Side-chain replacements in an antibody Fv against a DUF4258 domain-containing protein

The target, a DUF4258 domain-containing protein or one domain of it: MVIMSIILKITKHADDKRRLEGISINQIKTAIKRGSIIKQTDGYLAHYSYIKVAYKKIGKGVYKIKTVFVD

The starting Fv: VH: QVQLQQSGPELVRPGASVKISCKASGYTFTEYAMNWVKQRPGQGLEWIGWIWPSDGKTKYNEKFKGKATLTVDKSSSTAFMQLSSLTSEDSAVYFCATMRNTKFNYWGQGTTVTVSS VL: DIVMTQAAFSNPVTLGTSASISCRSSKSLLDSNGYNRLYWYLQRPGQSPQLLIYRNSNRASGVPDRFSGSGSGTDFALRISRVEAEDVGVYYCGQVYDETYTFGTGTKLELK

Folding the sequences together gives this model.
Amino acid sequence: MVIMSIILKITKHADDKRRLEGISINQIKTAIKRGSIIKQTDGYLAHYSYIKVAYKKIGKGVYKIKTVFVD
Amino acid sequence: QVQLQQSGPELVRPGASVKISCKASGYTFTEYAMNWVKQRPGQGLEWIGWIWPSDGKTKYNEKFKGKATLTVDKSSSTAFMQLSSLTSEDSAVYFCATMRNTKFNYWGQGTTVTVSS
Amino acid sequence: DIVMTQAAFSNPVTLGTSASISCRSSKSLLDSNGYNRLYWYLQRPGQSPQLLIYRNSNRASGVPDRFSGSGSGTDFALRISRVEAEDVGVYYCGQVYDETYTFGTGTKLELK
């Protein structure tokens, strides 16, 4: 599975949150590619393992990460 | 299996510097932050700071700014902590750890630093 | 800065009975998502600390269900049911409400 082929544009807020939770960039990519996806009003919520990622698709293979949190 | 192997004990003089190491194996070194923790007898645990090996971003406890400097060498999967201007207050056991991640929490065995005149 | 307060010793306990270890923070650890940013660690004699509980209510991998966290906001407790000899050691609470970590001074669990 080519998880590393997607591009993340991570907001400062999301980067601060993921570092606070100890979440790697690879874990975020995995959540987007393999997680359960729920469509939201302005984007998507991916859930994989203990991680949730709120994101928008802003181009082909390009994702804006709005926030990250854990269960 | 994940292992954090720290360098051996250090006996150093006041005013000197010391650099201790934490070699990671069993996982992708750049994937998780490396933390450092100080433990003195009777004083419990004090968090020093973390470093993300992927981009070198650091965060320090204010108490340790100017005292501790965190670095990594990605090619050897090794994290380092340098302690400067050593005093007797710096005598402690120092741990590296991948703290906080709910699925990835491992600690090194500790490195004893003894500052003696 | 968030100060974490623990008593230095728990009341000594008999094997097979319950123990409770208290921790208090100087500021609420309840985040905007409803999670308490409180962690529990055990350091057995001669060993490195081991994570027991994350975010107050979740056991780390491999931690027996006889360990449980309770409380919210500023007041927290770790409960150990059916205490075993291997539970002897120093218990630290820790917080990560912001980007920093603060530990309590530790509570030593002793057997009668």

All structures and outcomes here are computed, and none rests on a binding measurement. Antibody residues carry H: or L: for the heavy or light chain and are numbered sequentially along each; target residues have no prefix.

The site centers on a highly charged helix presenting D15, K17, R19, L20 and E21. A loop from G22 to S24 leads into another helix at N26 and Q27, while Y50 and the C-terminal F69, V70 and D71 complete the surface.

In the starting model, H:D55 forms a salt bridge with R19, H:K57 with D15, and L:R37 with E21. H:W52 lies against R19 and G22, H:E31 hydrogen-bonds to S24, and H:N101 and H:K103 meet Y50. L:Y35 and L:R55 cover the C-terminus. Like charges approach where H:K57 rests on R19 and where L:E99 nears D16. This Fv is the first incumbent, meaning the best design so far, on which each new design is built and against which it is judged.

1. H:R100Y and H:T102N in CDR-H3, with L:D98R in CDR-L3, leave predicted binding about the same. Where the threonine had no lasting contact, H:N102 hydrogen-bonds to E21 and lies against E21 and V70. H:Y100 gives up a glancing contact with G22, and position L:98 grazes L20 with either charge. Elsewhere, L:Y101 gains a hydrogen bond to the L20 backbone while L:R55 loses its packing against V70. Gains and losses may cancel, and the incumbent stays.

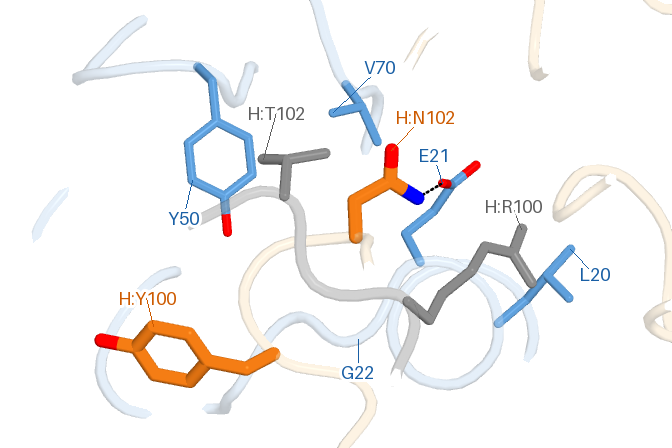
H:T102N and H:R100Y near E21, G22, Y50 and V70, with old side chains in gray, new ones in orange and target residues in blue. The close-ups each come from a single predicted structure, whose polar contacts are dashed; the discussion ignores those that don't recur across predictions.

2. L:R37Q, in CDR-L1, is predicted to bind more weakly and is dropped. The arginine forms a salt bridge with E21, whereas glutamine only brushes it. Glutamine is polar but shorter and neutral, so the likely cost is the lost charge pair.

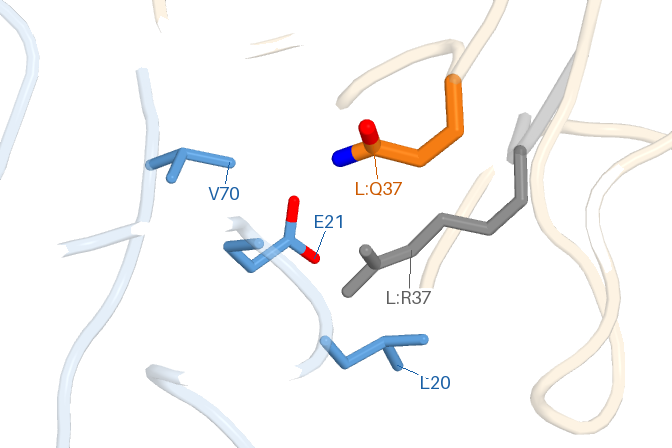
L:R37Q beside target residues L20, E21 and V70.

3. H:N101Q in CDR-H3, with L:Y35F and L:R37L in CDR-L1, underperforms badly in silico and is discarded. The original residues hydrogen-bond to Y50, rest against D71 and pair with E21, respectively. The variant cannot be placed reliably on the target, so its contacts are unknown. Leucine cannot keep the salt bridge, which probably contributes, but the longer amide and the missing hydroxyl may matter too.

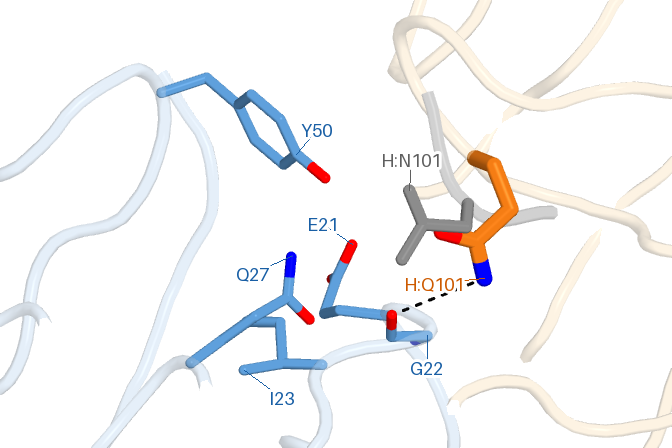
H:N101Q with target residues E21, G22, I23, Q27 and Y50.

4. H:D55G in CDR-H2 and L:V96M in CDR-L3 are together strongly disfavored by the calculation, and neither is kept. Glycine removes the carboxylate that pairs with R19, and methionine puts a longer side chain where valine just reaches L20. No dependable binding geometry emerges, so lost charge pairing and crowding near L20 are both only possibilities.

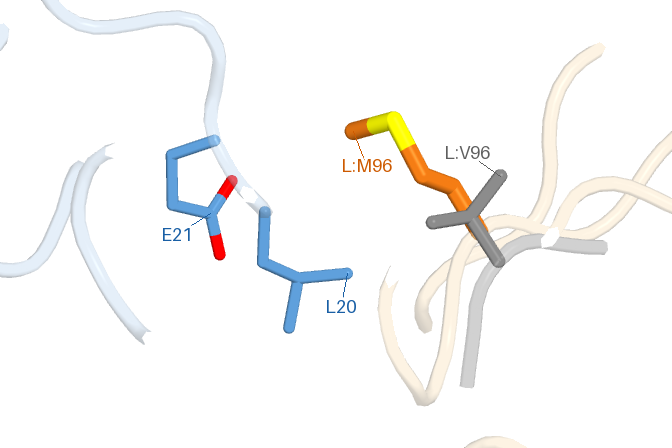
L:V96M near L20 and E21, with the variant superimposed on the earlier design's pose.

5. L:R37K performs on a par with the incumbent in silico, so the arginine remains. Lysine preserves the salt bridge to E21. Set beside the glutamine result, this suggests that the position needs a positive charge on a long side chain, with no particular need for a guanidinium group.

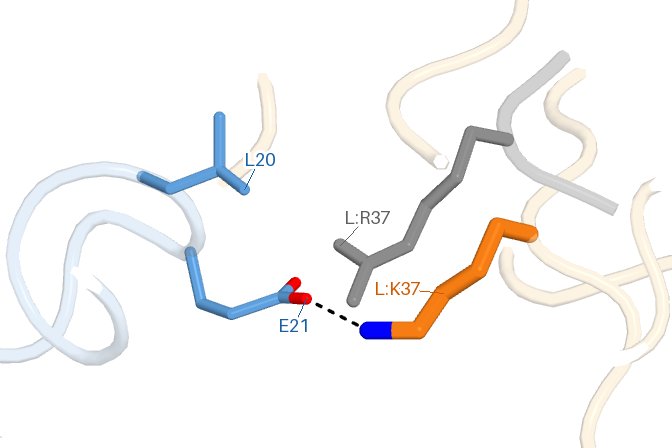
L:R37K beside target residues L20 and E21.

6. With H:E31Y in CDR-H1 and H:D55Y in CDR-H2, the Fv is predicted to bind far worse, and the incumbent stands. Bulky rings replace the acids that hydrogen-bond to S24 and pair with R19, and the modelled complex is too uncertain to read. Both designs that remove H:D55 fare very poorly, which points to its salt bridge, although neither changes that residue alone.

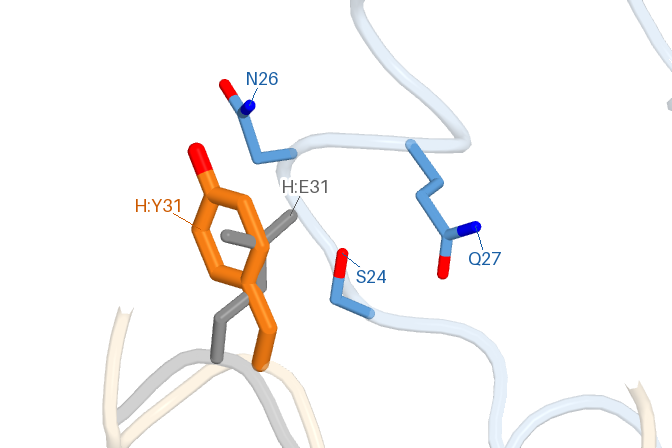
H:E31Y near S24, N26 and Q27, with the variant superimposed on the earlier design's pose.

7. L:E99T, in CDR-L3, makes no appreciable difference to predicted binding and is not adopted. The glutamate sits near the like-charged D16; threonine removes that pairing and lightly touches L20. The repulsion apparently costs little here, perhaps because solvent screens it.

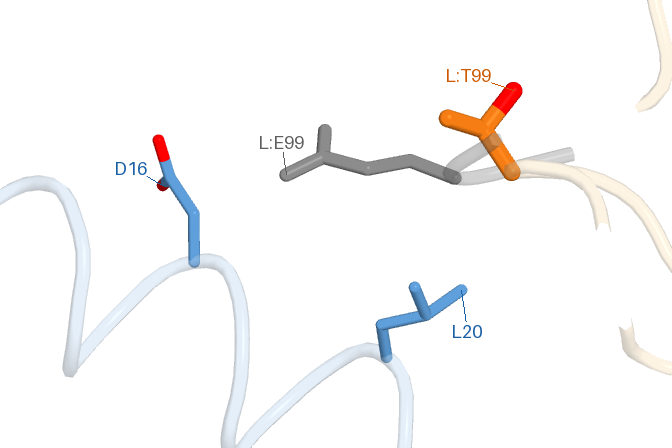
L:E99T with target residues D16 and L20.

8. L:R37H underperforms the incumbent in silico and is set aside. The salt bridge to E21 dwindles to a marginal contact. Histidine is short and mostly uncharged at neutral pH, so it presumably shares glutamine's shortcoming, while arginine and lysine supply both reach and charge.

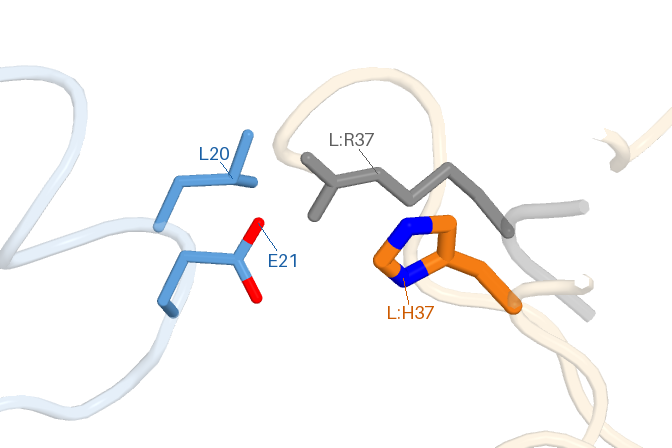
L:R37H beside target residues L20 and E21.

9. H:T102S in CDR-H3 with L:V96N in CDR-L3 is predicted to bind more tightly and becomes the incumbent. The threonine had no stable contact, but H:S102 hydrogen-bonds to both the side chain and the backbone of E21, with its own backbone taking part. L:N96 settles against L20, which valine only grazed. H:Y32 also comes to lie on G22 and S24 and hydrogen-bonds to Q27. Losing threonine's methyl group may let CDR-H3 sit closer to the end of the helix, though the credit cannot be divided between the two replacements.

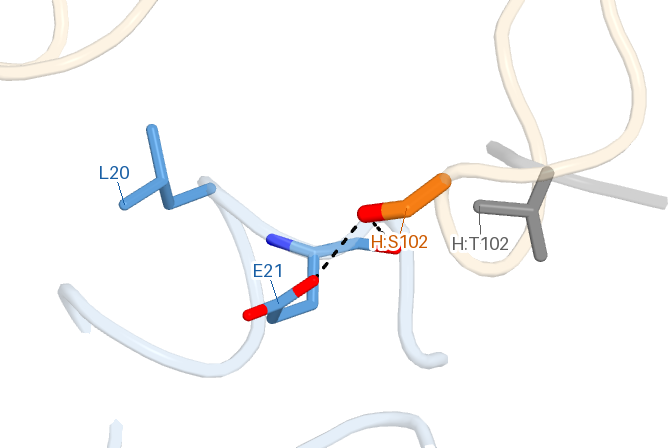
H:T102S near L20 and E21, with the old binder superimposed on the new pose.

10. H:M99S and H:K103N in CDR-H3, combined with L:N33E in CDR-L1, are disfavored by the calculation and not retained. L:E33 turns faint contacts into a salt bridge with K17 and packing against F69, but also brings negative charge near E21. The shortened heavy-chain residues lose their light contacts with G22, Y50 and V70. Although H:S102 gains packing against E21, hydrogen bonding disappears between H:N101 and G22 and between H:E31 and S24. The new salt bridge seems insufficient to pay for these changes.

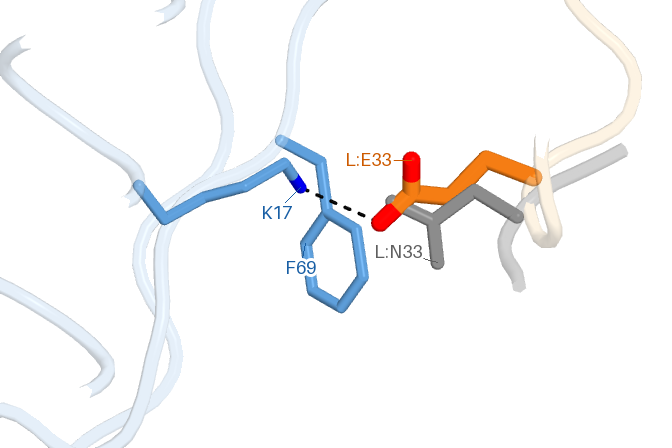
L:N33E with target residues K17 and F69.

11. L:Y101Q, in CDR-L3, outperforms the incumbent in silico and takes its place. The tyrosine only skims L20, and glutamine has no persistent target contact, so the contacts do not explain the gain. A smaller residue may simply be easier to accommodate there.

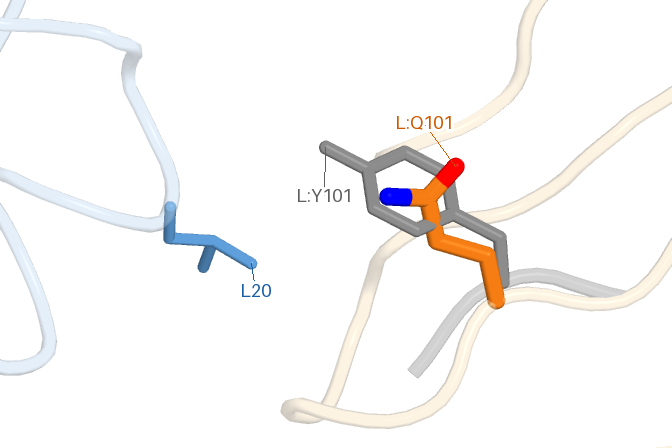
L:Y101Q near target residue L20.

12. H:N105D, in CDR-H3, is predicted to bind much more weakly, so the asparagine stays. Neither residue contacts the target steadily, yet a salt bridge that L:R55 makes with E21 in the incumbent is lost. The added carboxylate might divert that arginine or disturb the loop, but the contacts alone hardly account for so large an effect.

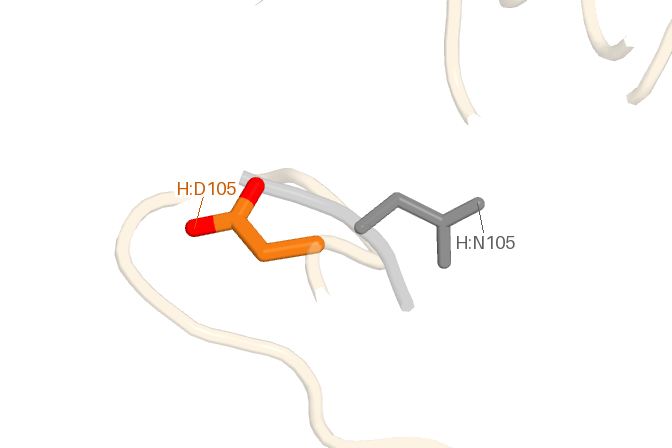
H:N105D, with no target residue close enough to be drawn.

13. L:E99T, L:T100P and L:Q101K, consecutive in CDR-L3, are favored by the calculation, and all three are carried forward. L:T99 again trades proximity to D16 for a slight touch on L20, while the other two positions have no lasting target contact before or after. H:W50 gains packing against L20 as L:R37 loses it. The salt bridge from L:R55 to E21 goes here too, so it appears dispensable. Because L:E99T alone was neutral in the starting Fv, the gain may involve proline stiffening the loop or lysine's added charge, but neither is tested separately.

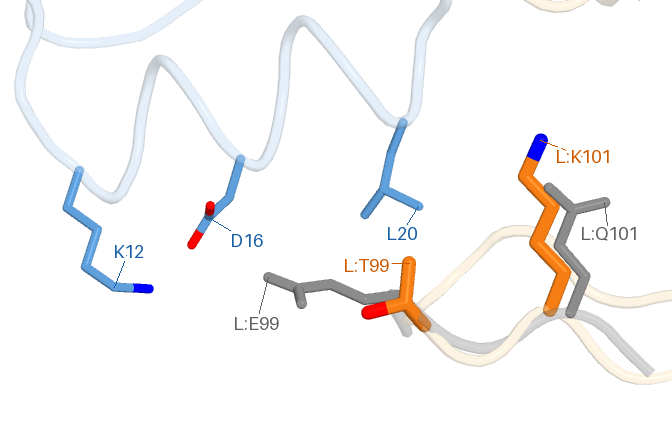
L:E99T and L:Q101K with target residues K12, D16 and L20.

14. H:Y32F in CDR-H1, H:N101G in CDR-H3 and L:N96T in CDR-L3 give a design predicted to bind worse, leaving the incumbent in place. H:F32 still rests on S24 and Q27 but leaves G22 and lacks the hydroxyl that bonded to Q27. H:G101 keeps the backbone pairing with E21 and G22 but loses the side-chain bonds to G22 and Q27. L:T96 gives up both packing and backbone hydrogen bonding at L20. H:W50, H:S102 and H:F104 also lose contacts, although L:R55 gains a bond to the D71 backbone. The thinner polar network is a plausible cause, with no single replacement identifiable as responsible.

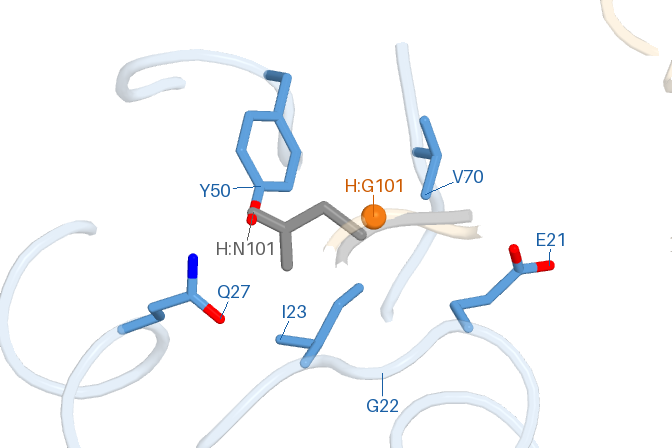
H:N101G with target residues E21, G22, Q27 and Y50.

15. L:N96D underperforms by a wide margin in silico and is rejected. Asparagine lies against L20 and hydrogen-bonds to its backbone, whereas the similarly sized aspartate scarcely reaches it. Aspartate's side chain cannot donate a hydrogen bond and would place negative charge near a backbone carbonyl, which probably explains the result. The disruption spreads: H:W50 leaves L20, H:Y32 loses its bond to Q27, and H:N101 its backbone pairing with E21, while L:R55 again picks up the D71 backbone.

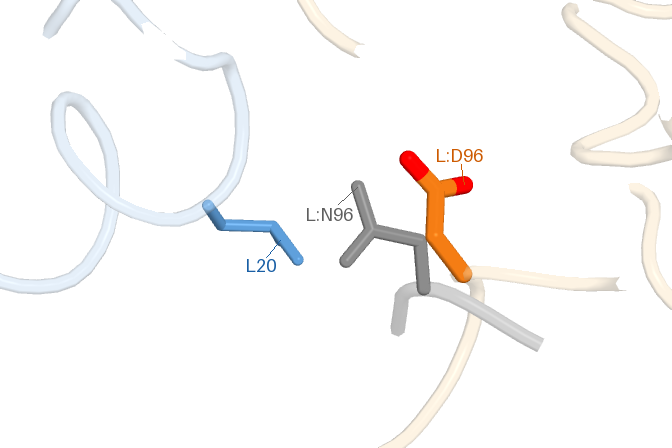
L:N96D near target residue L20.

The best design overall is design 13, which has a confidently modelled interface and is predicted to bind far better than the start. It carries H:T102S, L:V96N, L:E99T, L:T100P and L:Y101K, the last by way of glutamine.

Its sequence: VH: QVQLQQSGPELVRPGASVKISCKASGYTFTEYAMNWVKQRPGQGLEWIGWIWPSDGKTKYNEKFKGKATLTVDKSSSTAFMQLSSLTSEDSAVYFCATMRNSKFNYWGQGTTVTVSS VL: DIVMTQAAFSNPVTLGTSASISCRSSKSLLDSNGYNRLYWYLQRPGQSPQLLIYRNSNRASGVPDRFSGSGSGTDFALRISRVEAEDVGVYYCGQNYDTPKTFGTGTKLELK

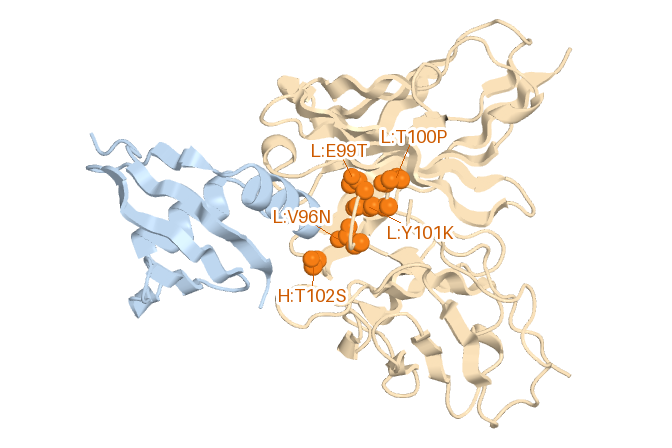
The final complex, with the target in pale blue, the binder in pale orange and side chains that differ from the start as orange spheres.

The predictions favor a binder that grips the L20 to G22 backbone with small, neutral polar residues: asparagine at L:96, the best supported, along with asparagine at H:101 and serine at H:102. They also favor a long cation at L:37 for E21 and, less certainly, an acid at H:55 for R19 and tyrosine at H:32 for Q27. Around these, the final model has H:W50 and H:W52 against the helix, H:K57 paired with D15, H:E31 on S24 and N26, H:K103 and H:F104 on Y50, and L:N33, L:Y35 and L:R55 along the C-terminus. At L:101, glutamine is preferred to tyrosine, and lysine does well alongside L:T99 and L:P100.

The calculations argue against aspartate at L:96 or H:105, against shorter neutral residues at L:37, and, more tentatively, against gaining a peripheral salt bridge at the expense of the central hydrogen bonds.